Q: The target is the ferrous iron uptake protein FeoA from Eubacteriales: MRSPLSMVNRGRQVIIHQVEGCRKTKRHLEEMGFLPGTIVAVCQTSGGPMVVEVRGSKVMLGKSLAENIKVIHCCEREVGR

The starting binder is a nanobody: QVQLQESGGGLVQAGGSLRLSCAASGTTLSSYYVGWYRQAPGKQREWVAGILSSGKIVYADFVKGRFTISRDNAKNTVFLQMNSLKPEDTAVYYCNRQSASASDGDIPWGKGTQVTVSS

Backbone model:
Amino acid sequence: MRSPLSMVNRGRQVIIHQVEGCRKTKRHLEEMGFLPGTIVAVCQTSGGPMVVEVRGSKVMLGKSLAENIKVIHCCEREVGR
Amino acid sequence: QVQLQESGGGLVQAGGSLRLSCAASGTTLSSYYVGWYRQAPGKQREWVAGILSSGKIVYADFVKGRFTISRDNAKNTVFLQMNSLKPEDTAVYYCNRQSASASDGDIPWGKGTQVTVSS
């Protein structure tokens, strides 16, 4: 199931599936390391901006940029989460 | 030193199958996300599929249903079974392992394995 990175909870890991937006936005996100097939860990969330770890670096993302990154959630057990 | 070696490529007719292997030394692949990527001449490298340390499997939209990724922990090897191959699948295929942790560092890309699909 794909969702925006902006909706991923703290402490989760996800795989980037697709980066959306206009050409400028996509290029900006890709330059920061947000490419399809890349693992991202969500470190902090604060209701708007979030801090994520990508390629070994922590990056602060505003809500609008995080909404443009579609991710696939890593494995979760349905029972006992 | 961590090294990944791709193998299993070759020339195949459209509709055919190939099984790619990604064998590792210096790391335990089952502890990491391992992805398959491909690059055709004049194009950017694109993600194909991945397998998480948990064993969960993810595919890029364009390959879903035709390719299957798997892992053999005893052989420290990740595979990409490619079926129903099309000429547009022609590319050099690479594997790479990733970690969210900064302490693990990046792995250099290997030489890859050539897949050529003739019509």

How does it sit?

A: Structures and outcomes alike are computer predictions, with nothing measured in a lab. Numbering runs sequentially along each chain, without an antibody scheme.

Binder Y33 in CDR1, Y37 in the framework and Q98 in CDR3 hydrogen-bond to the backbone of target G37. Framework W47 rests against target H17, P36 and G37. In CDR2, L52 and K56 meet target C74, and V58 meets target I72. Binder D61 and D106 form salt bridges with target R2 and R55, respectively. This design is the first reference.

Q: What does Y33N+A100L do?

A: It is predicted to destabilize the complex greatly. Y33 lies against target I15 and G37, while A100 in CDR3 skims the surface around target I39. The mutant has no reliable pose. Asparagine may be too short to do tyrosine's job, but the leucine could also contribute.

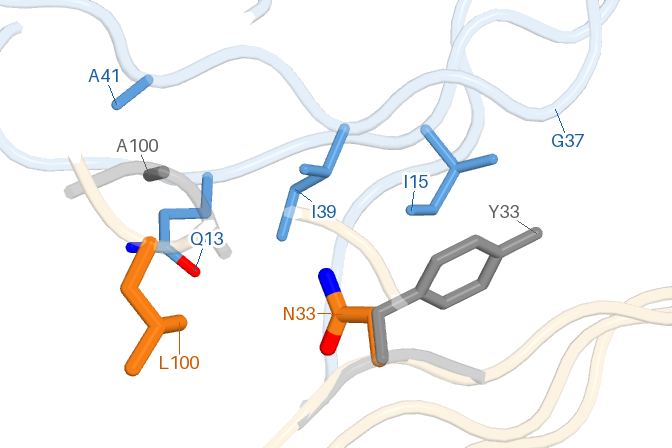
Y33N+A100L overlaid on the reference pose near target I15, G37 and I39, with old side chains gray, new ones orange and target residues blue. These views use one predicted model apiece and draw its polar contacts as dashes; the text goes by what most predictions agree on, which may be fewer bonds.

Q: And Y33I+S101D?

A: Strong destabilization is predicted, again without a dependable pose. Isoleucine is hydrophobic but lacks tyrosine's ring and hydroxyl. S101 grazes target E53, which could repel an aspartate, so either replacement may be responsible.

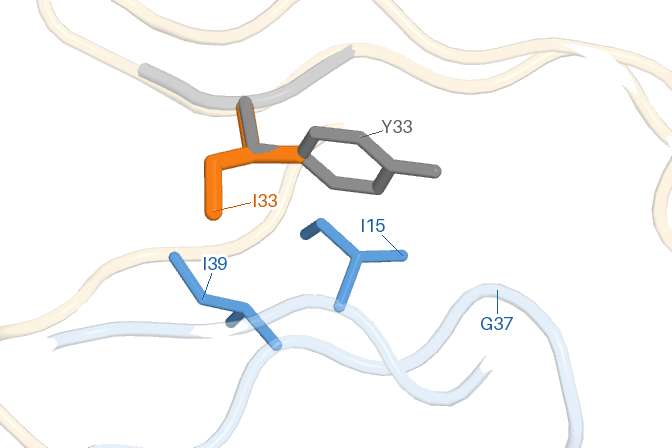
Y33I overlaid on the reference pose beside target I15, G37 and I39.

Q: What about Y59L+D106E?

A: Predicted stability is about the same. Glutamate keeps the charge and the salt bridge to target R55. Position 59 goes from brushing target H17 to hydrogen-bonding with it through the binder's backbone, while Y33 loses its packing against target G37.

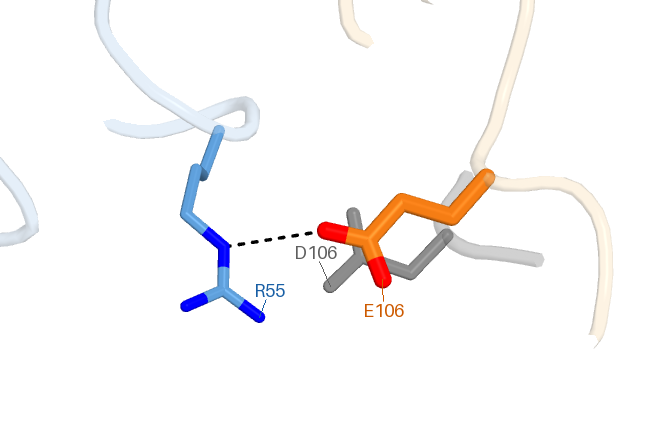
D106E beside target R55.

Q: How does L52F+A102G fare?

A: The prediction is essentially unchanged. The larger phenylalanine reaches target I15 as well as C74, but position 102 loses its backbone hydrogen bond to target E53, and Y33 its packing against target G37. Gains and losses may cancel.

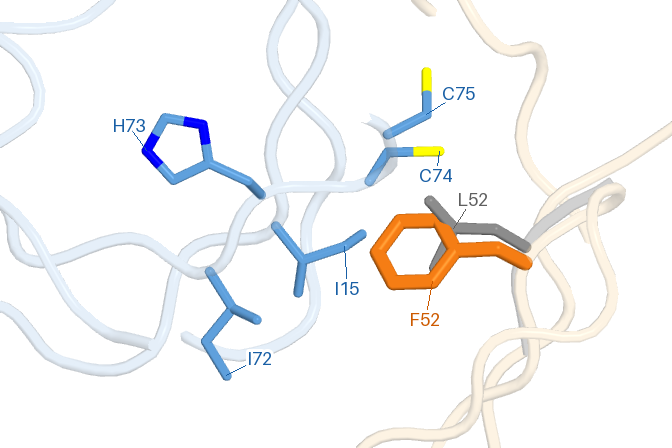
L52F near target I15 and C74.

Q: And A102L+I107A?

A: This pair is predicted to be roughly neutral. L102 gives up the hydrogen bond to target E53 and only grazes target G56, suggesting that bond is dispensable. Position 107 has no lasting contact either way. The starting design remains the reference.

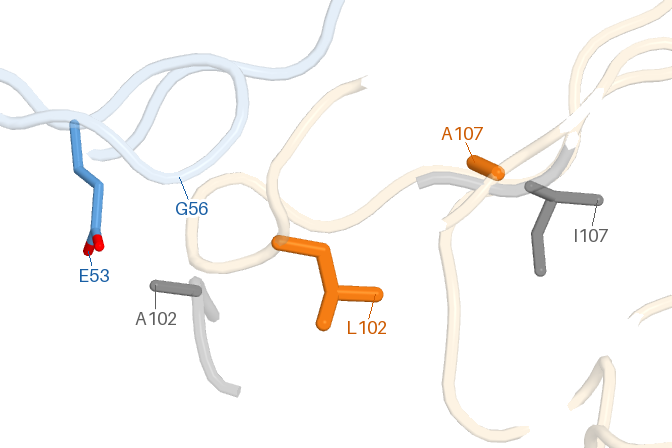
A102L+I107A with target E53 and G56.

Q: What happens with Y59P+A100P?

A: It is predicted to stabilize the complex and becomes the reference. Where alanine only skimmed, P100 nestles against target Q13, I39, V40, A41 and E53, and its backbone hydrogen-bonds to that of target G56. Proline's ring plausibly fills this patch while stiffening CDR3. However, P59 also gains a backbone hydrogen bond to target H17, and L52 reaches target I15, so the credit cannot be assigned.

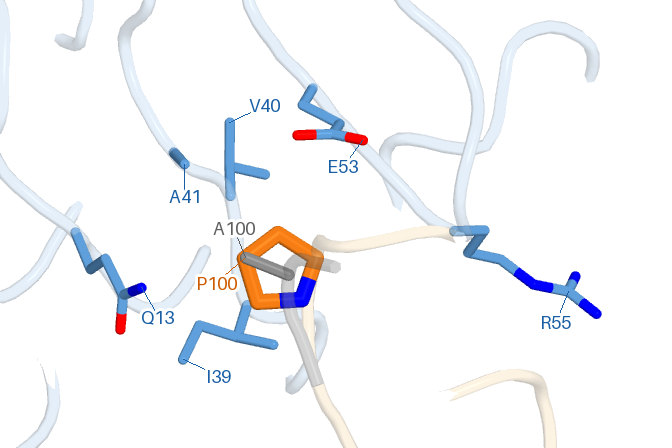
A100P with target Q13, I39, V40, A41 and E53.

Q: What about L52R+S53Y?

A: Destabilization is predicted. Arginine keeps contact with target C74 and bonds to its backbone, but leaves target I15. Y53 bonds to the backbone of target R77, where serine had no steady partner. Y33 loses packing against target G37, and P59 its bond to target H17. The new polar contacts apparently fail to repay these losses.

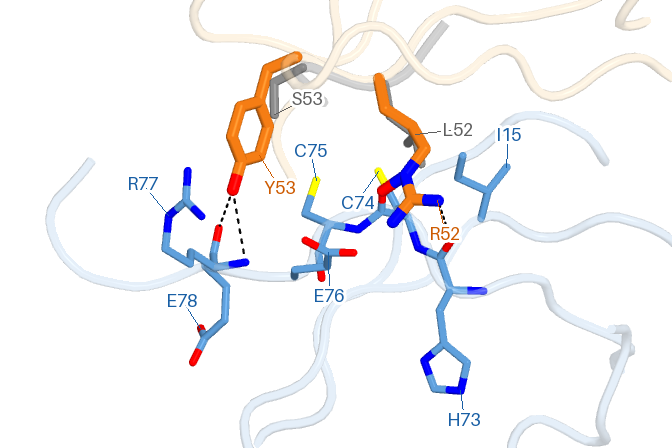
L52R+S53Y near target I15, C74 and R77.

Q: And L52I+G105A?

A: This mutant is predicted to stabilize the complex, and both replacements join the prolines in the reference. I52 touches target C74, whereas leucine also reached target I15, and position 105 has no steady contact before or after. The contacts do not explain the gain.

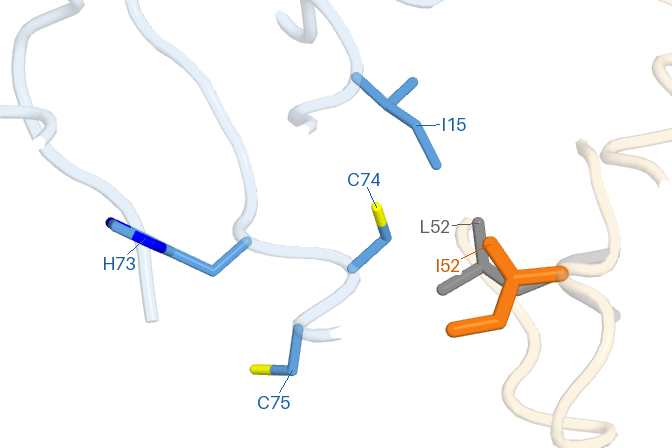
L52I near target I15 and C74.

Q: What does S99G+S101K do?

A: It is predicted to destabilize the complex sharply. Position 99 still grazes target I39, but lysine loses serine's light touch on target E53 and G56. Q98 gains a bond to target G37, yet Y33 lets go of that residue, and P100 stops packing against target I39. Glycine may loosen the loop, though its effect is not isolated.

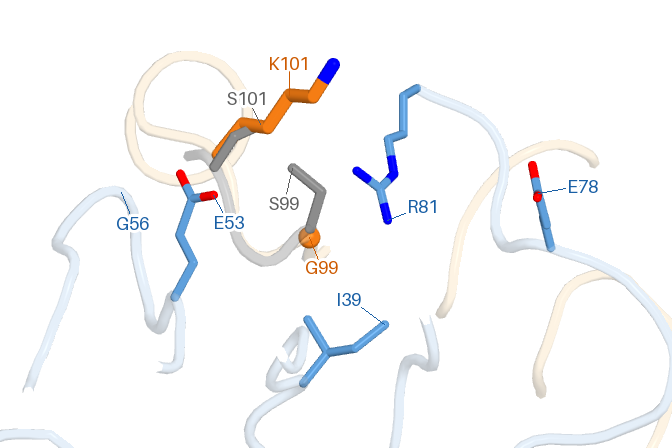
S99G+S101K with target I39, E53 and G56.

Q: How about P100A+A102G?

A: A large destabilization is predicted. Alanine retains target I39, V40 and A41 but loses proline's packing against target Q13 and E53 and the backbone bonds to target R55 and G56. Position 102 stays peripheral. Y33 also releases target G37, and binder D104 loses a salt bridge to target R55. Since A102G is tolerated in an earlier mutant, losing proline is the likelier cause.

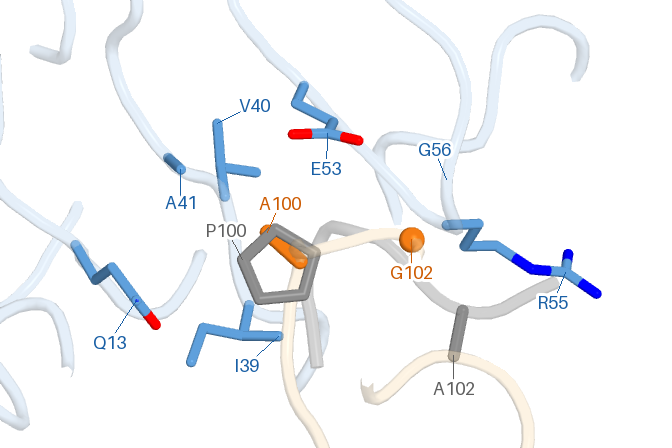
P100A+A102G with target Q13, I39, E53 and G56.

Q: And V58T+S99G?

A: The pair is predicted to destabilize the complex severely, leaving no trustworthy pose. Threonine matches valine's shape but would bring a hydroxyl to the hydrophobic contact with target I72. Glycine, replacing a serine that brushes target I39, could also unsettle CDR3.

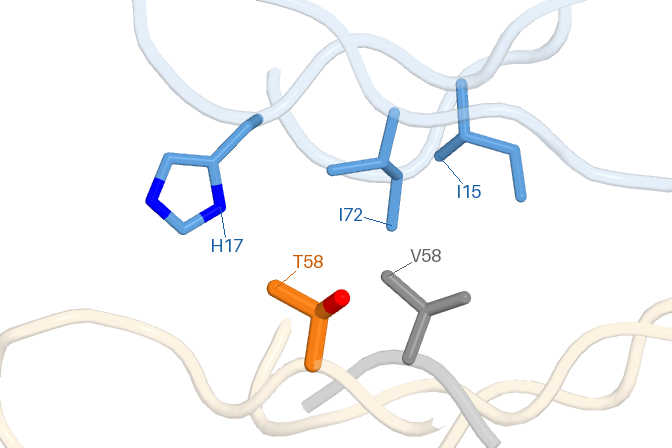
V58T near target I15, H17 and I72.

Q: What about V58Y+S101D?

A: Here too, heavy destabilization is predicted, and the pose is uncertain. Tyrosine may be too bulky for valine's place against target I72, and aspartate would put negative charge near target E53. The two effects cannot be separated.

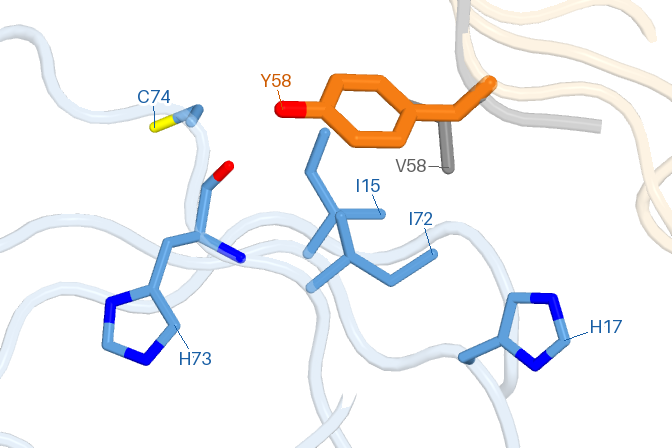
V58Y overlaid on the reference pose near target I15, H17 and I72.

Q: How does P100F+A102N fare?

A: It is predicted to destabilize the complex greatly. Phenylalanine still covers target Q13, I39 and A41, but packing against target V40 and E53 disappears, as do the backbone bonds to target R55 and G56. N102, like alanine, makes only glancing contact. Hydrophobic bulk seems a poor substitute for proline's geometry.

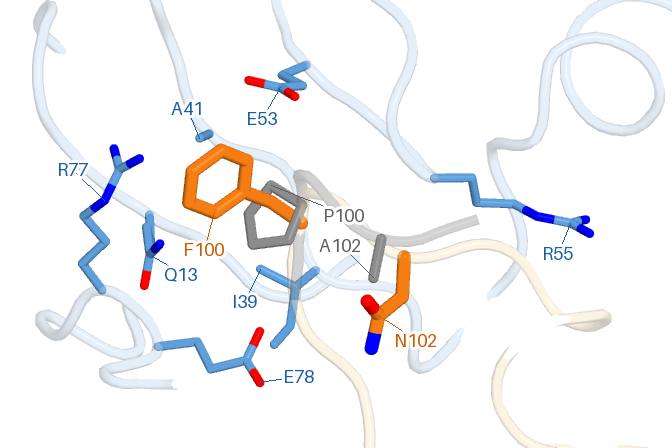
P100F+A102N with target Q13, I39, A41 and R55.

Q: And I52E+S99K?

A: The prediction is a major destabilization, with no reliable placement. Glutamate would bring charge to a nonpolar contact with target C74, and a long lysine may not fit where serine skims target I39.

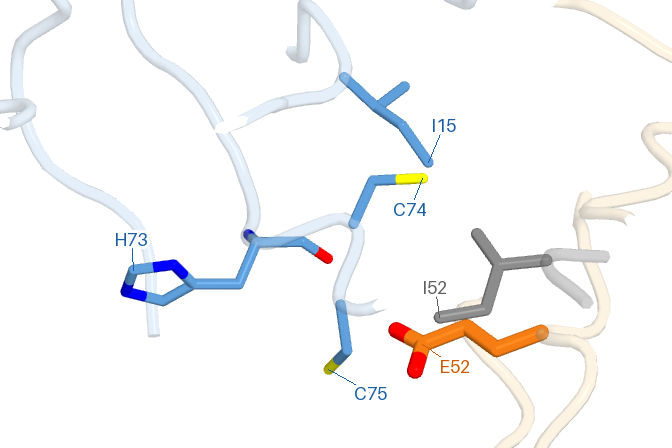
I52E near target I15 and C74.

Q: What does S31K+S54N do?

A: It is predicted to stabilize the complex and becomes the reference. Neither position, in CDR1 and CDR2 respectively, holds a steady target contact before or after. An indirect effect on loop shape or charge is possible, but the contacts offer no explanation.

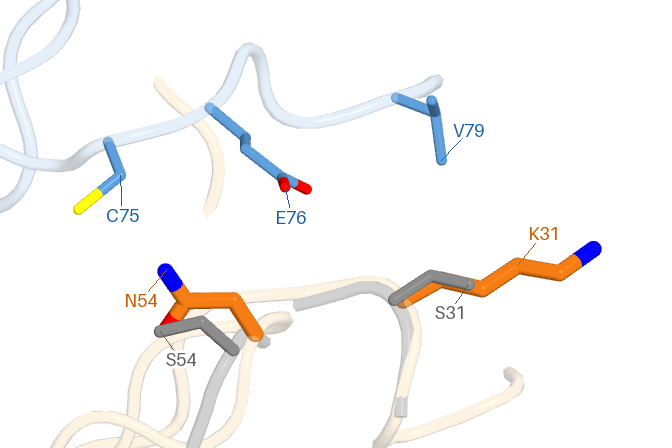
S31K+S54N with target C75, E76 and V79.

Q: And I52L+S103R?

A: This mutant is predicted to destabilize the complex. Leucine touches target I15 and C74, just as isoleucine does in this reference. R103 lies against target G56, which serine only grazed. No lost packing accounts for the result, though it agrees with the earlier hint that isoleucine suits position 52 better than leucine.

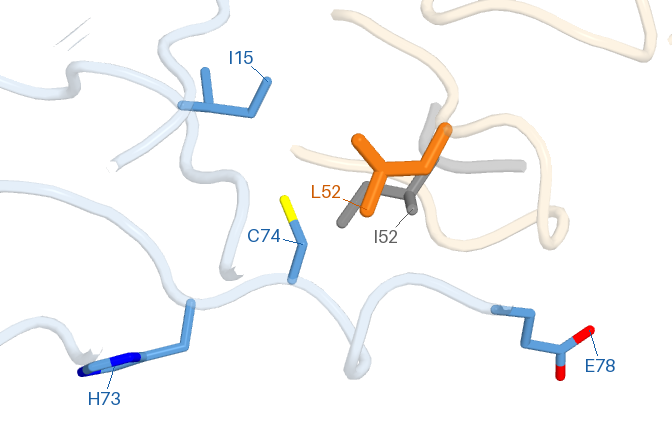
I52L near target I15 and C74.

Q: Which design is best overall?

A: The one carrying S31K+L52I+S54N+Y59P+A100P+G105A, predicted to form a far more stable complex than the start.

Its sequence is: QVQLQESGGGLVQAGGSLRLSCAASGTTLSKYYVGWYRQAPGKQREWVAGIISNGKIVPADFVKGRFTISRDNAKNTVFLQMNSLKPEDTAVYYCNRQSPSASDADIPWGKGTQVTVSS

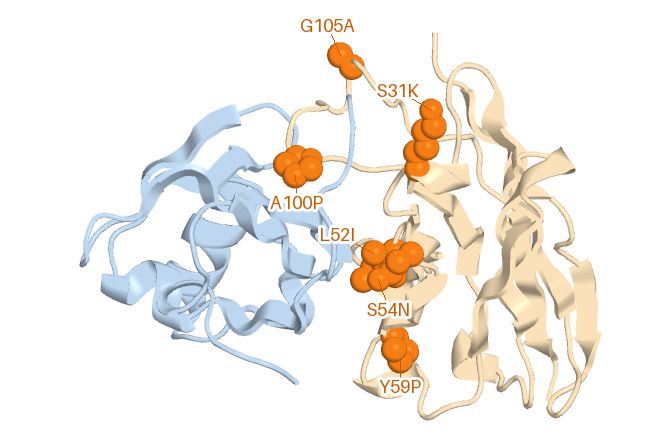
The final complex, with the target pale blue, the binder pale orange and replaced side chains as orange spheres.

Q: What does this target want from a binder?

A: The predictions favor close packing against its strands, supported by backbone hydrogen bonds. That means tyrosine at binder 33 against target I15, G37 and I39, with binder Y37 and W47 alongside, and proline at 100 over target I39 to A41. Branched hydrophobic residues suit CDR2: I52 against target I15 and C74, and V58 against target I72.

Around this core, acidic binder D61, D104 and D106 pair with target R2, R55 and R81, respectively, while binder Y32 and R97 hold the target's tail at V79 and R81.

The predictions disfavor replacing binder Y33 or P100, charge at 52 or 101, polar or bulky residues at 58, and glycine or lysine at 99. Because the replacements come in pairs, each of these preferences remains an inference.